The target is a large polyvalent protein associated domain-containing protein from Nitrobacteraceae, possibly just one domain of it.

Target sequence: MFDIEMRGDSYRPGYPAVGDGWRDIVETAIARVAAASTGHDVRIEQIKQKFGSLRIYWTCADGVPQDVSLNLEEAVARAEARSECTCETCRSPGRLYTTGSWDATSCPEHARGEPVPVRPGFENLHIVRVVVDGEVRVVACRRYDRDTDTFVDVDPAILGGVEE

Starting minibinder, the first baseline: MRIELVARNEEDLEKNVEALRRELRKLGLSKKQIDLIVFKVRLLFRAGAGGLPPFADDDDDDDELEDVDIHRVAPFNKERPVVKITIDFKNQ

Co-folded model of the target and the binder:
């Protein structure tokens, strides 16, 4: 049984909402969350898979300063992005597959169903839009680089083609 | 792809819901899909301080939104809570 613990809290990944191929991703994310949350009582509430992507939800009852929140969100965003290109079963490079009723990120060996097409130029692209003050703004347009586990900014002009 | 909606109060929420509707139409969602997203966004906003009991699983209750996941993010500041609601779309 494998336990994951962060500053007075524990989570047991032996009750997984995710496959073992993401173990290193989860452990790295929890370490990053722990580091970013020093001095704050942050809890990991849920770790699950949705649409073939890792989801990690955290809370802090007393709240956190905005800079701490941004660091926590970045730690989770890196884990989420890496999971989207890592086989959930075996950790090899992977991509999204669907059976129509279930989505999972898999290598070709563990894949079920059909690969979900990716528009050229949108591989590993992560876009966040924010609705605030009655307007919509793109606040992130970044490509995840699996080799370095980092994001590279991409010119949001690529998004002008989304509606085509 | 992800859309985050940020609101401090009901007036902010409704202004931002109108902007959200416009964005969702640009993304090609139907009126029925947009209405369901807006309903869930309002529900999550109003549940933030006191919480309505959640339904068992958001995915189980909504065949029209099978490609969309909506959740509330923890507030940044307990004294003046800002509610952030994240809408995740199944992406290509």
């Amino acid at each position: 049984m494998f336990d994951i613990e962060m500053r007075g809290d524990s989570y047991r990944p032996g009750y997984p909402a995710v496959g073992d191929g993401w173990r290193d991703i989860v452990e790295t994310a929890i370490a990053r969350v722990a580091a970013a949350s020093t001095g704050h009582d942050v809890r990991i509430e849920q770790i699950k898979q949705k649409f073939g992507s890792l989801r990690i939800y955290w809370t802090c009852a007393d709240g956190v300063p905005q800079d701490v929140s941004l660091n926590l969100e970045e730690a989770v965003a890196r884990a989420e992005a890496r999971s989207e290109c890592t086989c959930e079963t075996c950790r090899s490079p992977g991509r999204l597959y669907t059976t129509g009723s279930w989505d999972a990120t898999s290598c070709p060996e563990h894949a079920r169903g059909e690969p979900v097409p990716v528009r050229p130029g949108f591989e590993n692209l992560h876009i966040v839009r924010v609705v605030v003050d009655g307007e919509v703004r793109v606040v992130a347009c970044r490509r995840y680089d699996r080799d370095t586990d980092t994001f590279v900014d991409v010119d949001p002009a690529i998004l002008g083609g989304v509606e085509e | 792809m992800r859309i985050e909606l940020v609101a401090r109060n009901e007036e902010d929420l409704e202004k931002n819901v109108e902007a959200l509707r416009r964005e969702l139409r640009k993304l090609g969602l139907s009126k029925k899909q947009i209405d369901l997203i807006v309903f869930k966004v309002r529900l999550l906003f109003r549940a933030g301080a006191g919480g309505l009991p959640p339904f068992a699983d958001d995915d189980d209750d909504d065949d029209e939104l099978e490609d969309v996941d909506i959740h509330r993010v923890a507030p940044f500041n307990k004294e003046r809570p800002v509610v952030k609601i994240t809408i995740d779309f199944k992406n290509q």

Every structure and binding outcome here comes from computation, and nothing was measured.

## Variant 1

What does H71W/Q92Y, in the binder's second strand and at its C-terminus, do?

Result: Predicted binding is essentially unchanged. Trp71 keeps the histidine's contact with target Tyr57 and also reaches target Arg55, while Tyr92 gives up the glutamine's faint contact with target residues 116 to 118. The larger rings bring no net gain, and the baseline stays.

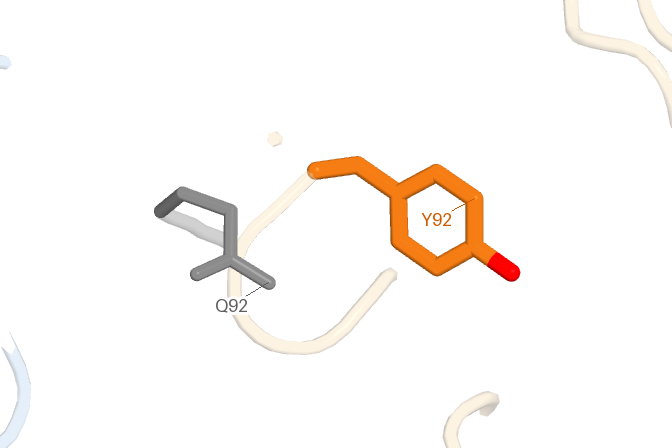
Q92Y, with no target residue near enough to draw; in close-ups, old side chains are gray, new ones orange and target residues blue. In every panel, a dashed line is a polar contact in that particular model; the text follows the consensus of the predictions, so the two can differ.

## Variant 2

How does L5V/Q92L, in the first strand and at the C-terminus, fare?

Result: The modelled interaction holds steady, as does the baseline. Binder Val5 rests against target Val131 as leucine did, so a smaller hydrophobic residue seems sufficient. Leu92 finds no lasting partner.

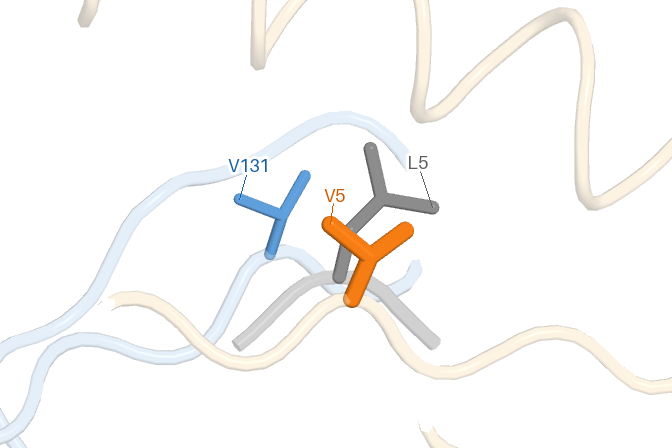
L5V beside target Val131.

## Variant 3

What follows from R22Y/E66D, in the first helix and a loop?

Result: The pair is computed to be neutral and is not kept. Binder Arg22 hydrogen-bonds to the backbone of target Gly134, and tyrosine loses that bond, which suggests it is dispensable. Asp66 only grazes target Phe51, as glutamate did.

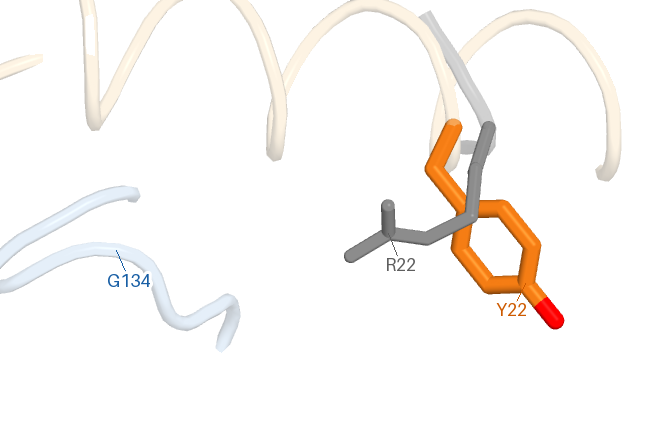
R22Y with target Gly134.

## Variant 4

What is the effect of E4S/E23T, in the first strand and first helix?

Result: This variant is predicted to impair binding and is dropped. Binder Ser4 keeps the backbone hydrogen bonds to target Arg129 and Val131 but loses the glutamate's contacts with Val128 and Val130. Thr23 gives up a salt bridge to target Arg129 and hardly reaches Val136. These small polar side chains probably cover too little of the target's strands, though their effects cannot be separated.

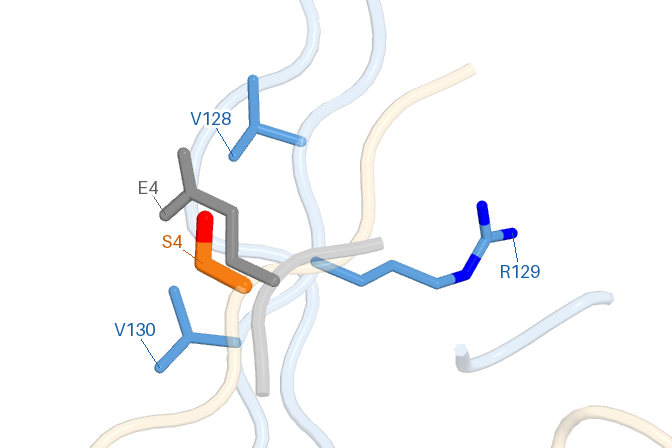
E4S with target Val128, Arg129 and Val130.

## Variant 5

How does the design respond to D59F/D69T, in a loop and the second strand?

Result: Computed binding stays about level, and the baseline stands. Binder Asp59 and Asp69 form salt bridges with target Lys50 and Arg55, respectively, and both bridges disappear. Phe59 finds no partner, and Thr69 only brushes the surface. Binder Asp60 now meets Lys50, so neighboring acids may compensate.

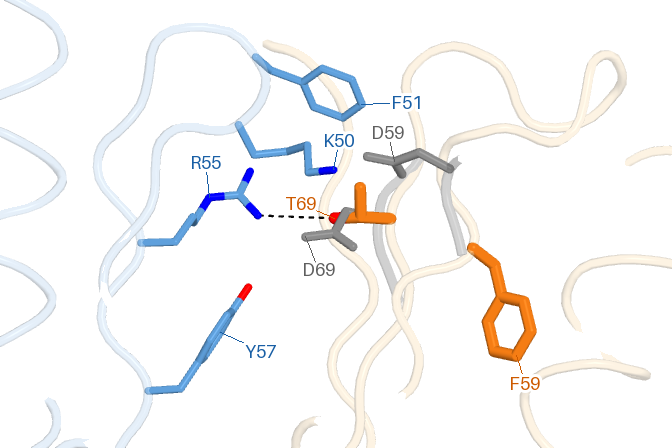
D59F and D69T with target Lys50, Phe51, Arg55 and Tyr57.

## Variant 6

What happens with A19L/K26P, both in the first helix?

Result: The modelled interaction gets weaker, so neither mutation is kept. Binder Leu19 adds target Val131 and Val136 to the alanine's contacts with Gly134 and Glu135, but binder Leu5 loses Val131 and Lys15 loses Asp133. Pro26 replaces a lysine that had no regular partner, and it lacks the backbone NH a helix needs. Crowding by leucine or distortion by proline could be responsible.

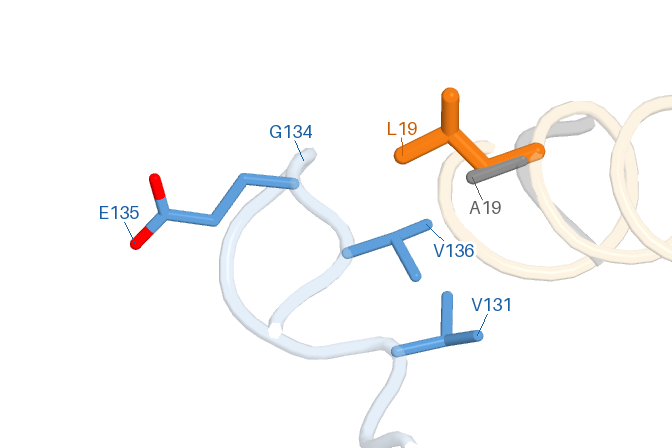
A19L with target Val131, Gly134, Glu135 and Val136.

## Variant 7

What comes of E4I/E23F, in the first strand and first helix?

Result: The pair is predicted to improve binding and becomes the baseline. Binder Ile4 keeps the backbone bonds and the contact with target Val128, while removing a negative charge near target Glu73. Its branched side chain also suits a strand. Phe23 trades the salt bridge for a ring lying against target Arg129, Val136 and Val162. Set beside E4S/E23T, this suggests that hydrophobic bulk helps here and that removing the charges is not enough, although neither mutation is tested alone.

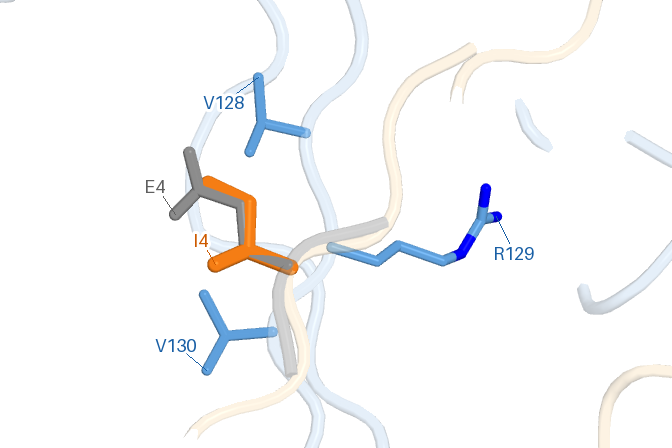
E4I with target Val128, Arg129 and Val130.

## Variant 8

What does A56P/P75V, both in loops, do?

Result: No real change in binding is predicted, and the baseline is retained. Binder position 56 stays clear of the target as either residue. Val75 loses the proline's contact with target Trp58 and only skims Ser69, at no evident net cost.

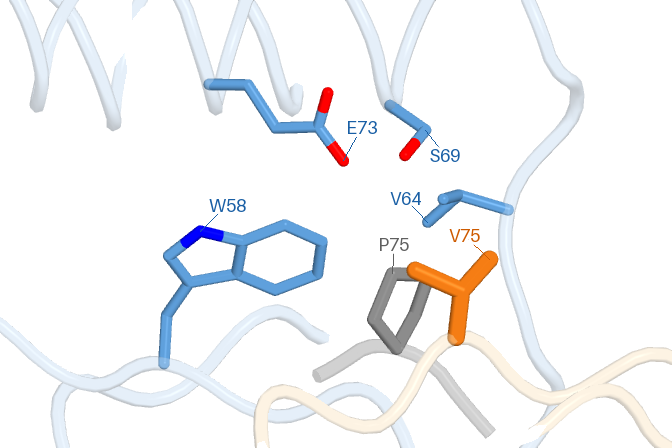
P75V with target Trp58, Val64, Ser69 and Glu73.

## Variant 9

How does P54K/D88P, in a loop and the third strand, fare?

Result: The variant is computed to be unfavorable and is set aside. Binder Lys54 loses the proline's contact with target Thr59. Pro88 exchanges a salt bridge with target Arg55 for contact with Phe51, from which binder Asp69 and Lys90 withdraw. Proline may disturb the strand, or lysine may suit this partly basic surface poorly.

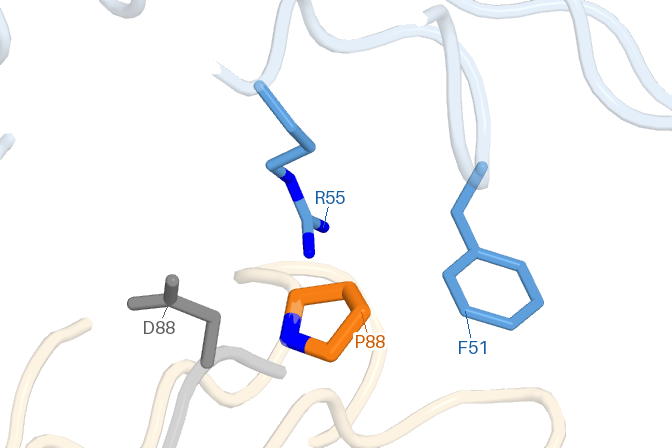
D88P with target Phe51 and Arg55.

## Variant 10

What is the effect of L5F/K78R, in the first strand and a loop?

Result: The modelled interaction is about as strong as before, so the baseline stays. Binder Phe5 contacts target Val131, as leucine and valine do. Arg78 keeps the lysine's salt bridge with target Asp62, adds a hydrogen bond to its backbone and touches Gly63. These extra contacts yield no clear benefit.

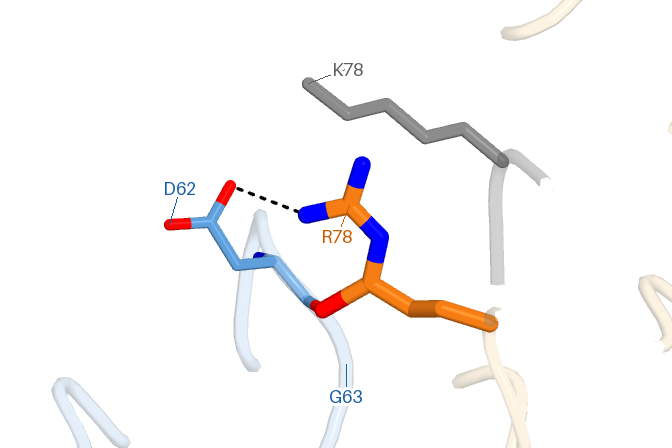
K78R with target Asp62 and Gly63.

## Variant 11

What follows from K15R/L20K, both in the first helix?

Result: This pair is predicted to impair binding severely and is discarded. Binder Arg15 lies against target Asp133 and Gly134 just as lysine did, and position 20 only grazes target Val131 before and after. These contacts do not explain so large a loss. Leu20 may belong to the binder's hydrophobic core, where a charge could unsettle the helix.

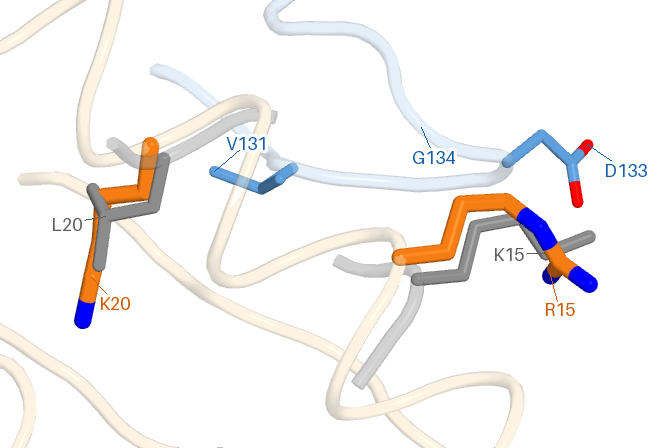
K15R and L20K with target Val131, Asp133 and Gly134.

## Variant 12

What happens with R2Y/P75Y, in the first strand and a loop?

Result: Modelled binding weakens, and the baseline is unchanged. Binder Tyr2 keeps the backbone bonds to target Ile127 and Arg129, but the arginine's salt bridge with Glu80 becomes a hydrogen bond. Tyr75 leaves target Trp58, the binder settles in a different position, and its Lys90 loses a salt bridge with target Asp103. The lost charge pairs or the bulk at position 75 may be responsible.

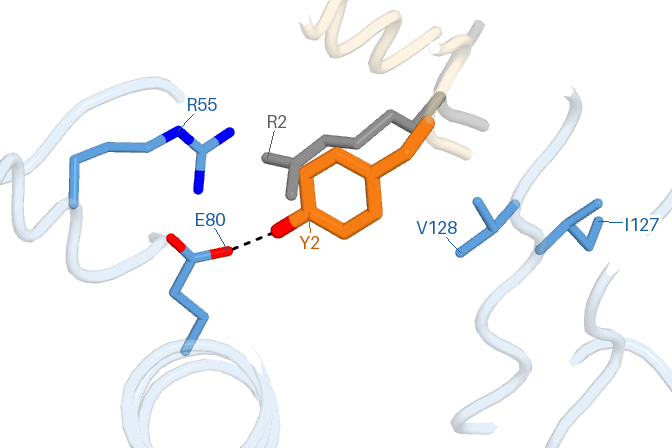
R2Y with target Arg55, Glu80, Ile127 and Val128.

## Variant 13

How does the design respond to K15R/D67L, in the first helix and a loop?

Result: The pair is computed to be favorable and is carried forward as the baseline. Binder Arg15 keeps the contacts with target Asp133 and Gly134. Asp67 hardly reached target Phe51, whereas Leu67 finds a hydrophobic partner in Val116. Elsewhere, binder Pro54 meets target Tyr57, Phe55 meets Glu45, and Asp58 gains a salt bridge with Arg55.

A better-seated loop may explain the gain, though neither mutation is isolated. Since Arg15 is tolerated here, L20K is the likelier cause of the loss in variant 11.

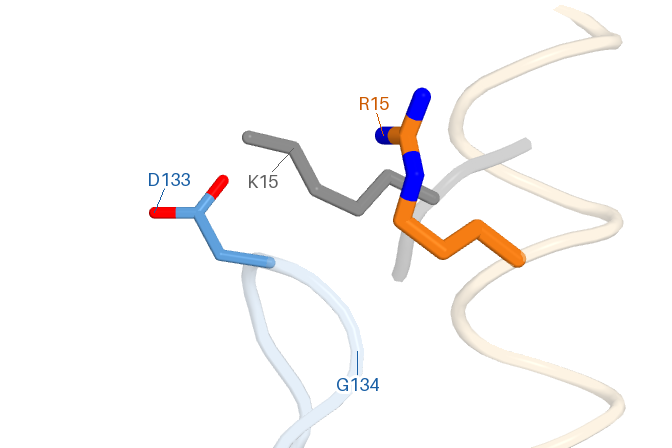
K15R with target Asp133 and Gly134.

## Variant 14

What does E66K/P75V, both in loops, do?

Result: The modelled interaction gets weaker, and the variant is dropped. Binder position 66 touches the target only lightly with either charge, and Val75 again loses target Trp58. Binder Asp58 also loses its salt bridge with target Arg55 and its hydrogen bond with Tyr57. P75V was part of a neutral pair on an earlier baseline, so the charge reversal in this acidic loop is the stronger suspect.

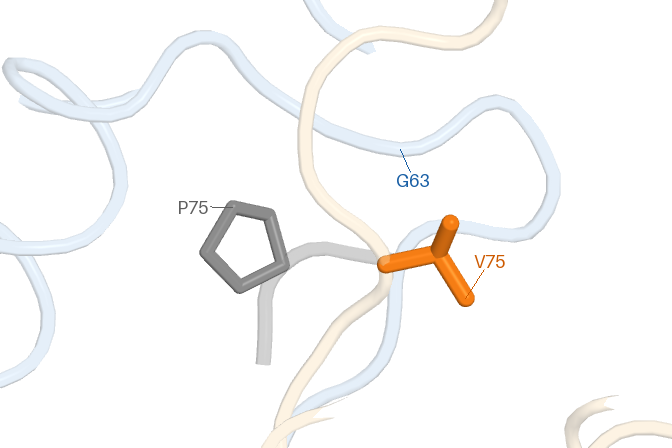
P75V with target Gly63.

## Variant 15

What comes of F23E/H71D, in the first helix and second strand?

Result: These mutations are predicted to impair binding and are not kept. Binder Glu23 restores the salt bridge with target Arg129 but removes the aromatic ring. Asp71 swaps the histidine's hydrogen bond to target Arg55 for one to Tyr57 and a salt bridge with Lys50. Meanwhile, binder Asp58 loses its bridges to target Lys48 and Arg55. The new charge pairs apparently fail to make up for what they displace.

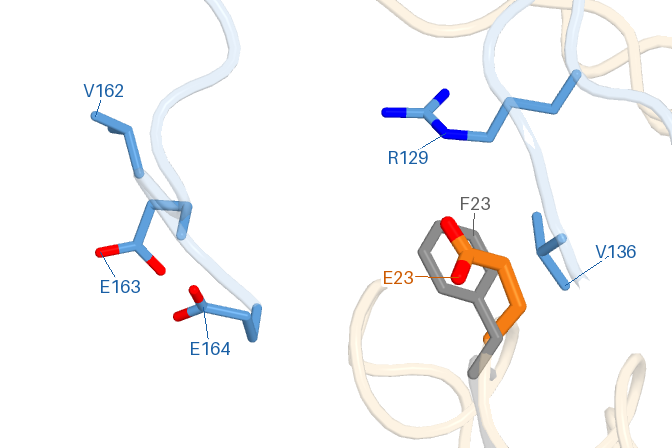
F23E with target Arg129, Val136, Val162, Glu163 and Glu164.

## Variant 16

How does D69Q/H71F, both in the second strand, fare?

Result: The variant is computed to be unfavorable, so the baseline stands. Binder Asp69 and His71 both make polar bonds to target Arg55, whereas Gln69 and Phe71 lose hold of the target. The binder moves, and its Asp58 again loses both salt bridges. Earlier variants tolerated mutations at 69 or 71 separately, so the cost may come from changing both or from disturbing the loop arrangement seen since variant 13.

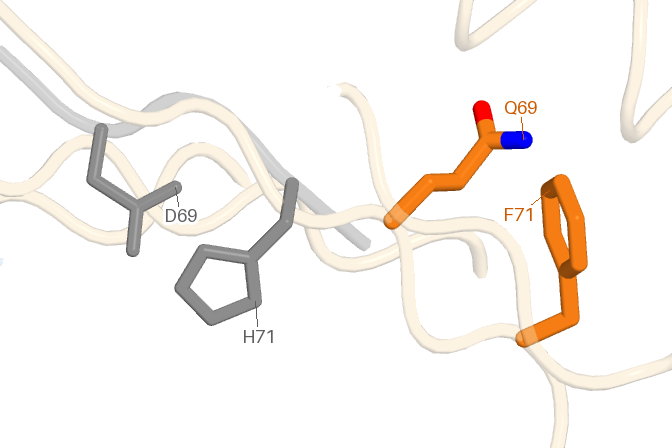
D69Q and H71F, with no target residue near enough to draw.

## What this target wants

The best design carries E4I/K15R/E23F/D67L and is predicted to bind far better than the starting minibinder.

Final sequence: MRIILVARNEEDLERNVEALRRFLRKLGLSKKQIDLIVFKVRLLFRAGAGGLPPFADDDDDDDELELVDIHRVAPFNKERPVVKITIDFKNQ

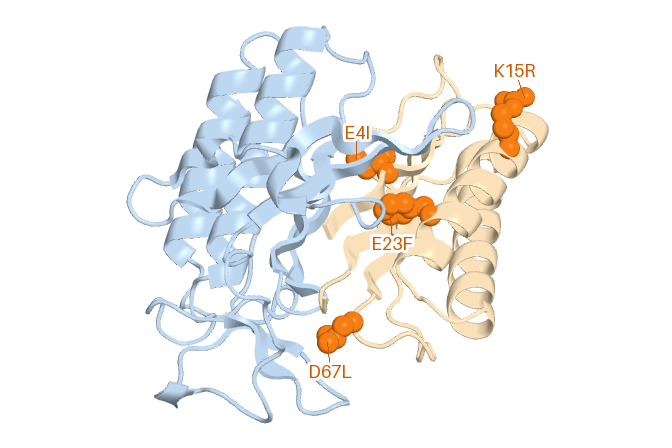
The final complex, with the target pale blue, the binder pale orange and side chains that differ from the start as orange spheres.

The predictions favor a binder whose first strand pairs, through the backbone of residues 2, 4 and 6, with target Ile127, Arg129 and Val131. Along it, they favor arginine at 2 facing target Glu80, a branched hydrophobic residue at 4, and a hydrophobic residue of flexible size at 5.

In the first helix, the favored design has Arg15, Asn16 and a small Ala19 against the target's Asp133–Gly134 turn. Leucine stays at 20, and an aromatic ring at 23 covers target Arg129 and Val136.

On the target's basic patch, the models favor polar partners: binder Asp58 for Lys48 and Arg55, with Asp69 and His71 also engaging Arg55. Hydrophobic residues flank them, with binder Pro54 and Phe55 on target Tyr57 and Leu67 on Val116. Binder positions 22 and 92 appear to matter little.

Judging from paired mutations, the predictions argue against small polar residues at both 4 and 23, lysine at 20 or 66, proline within the first helix or third strand, and changes that pull binder Asp58 away from target Arg55.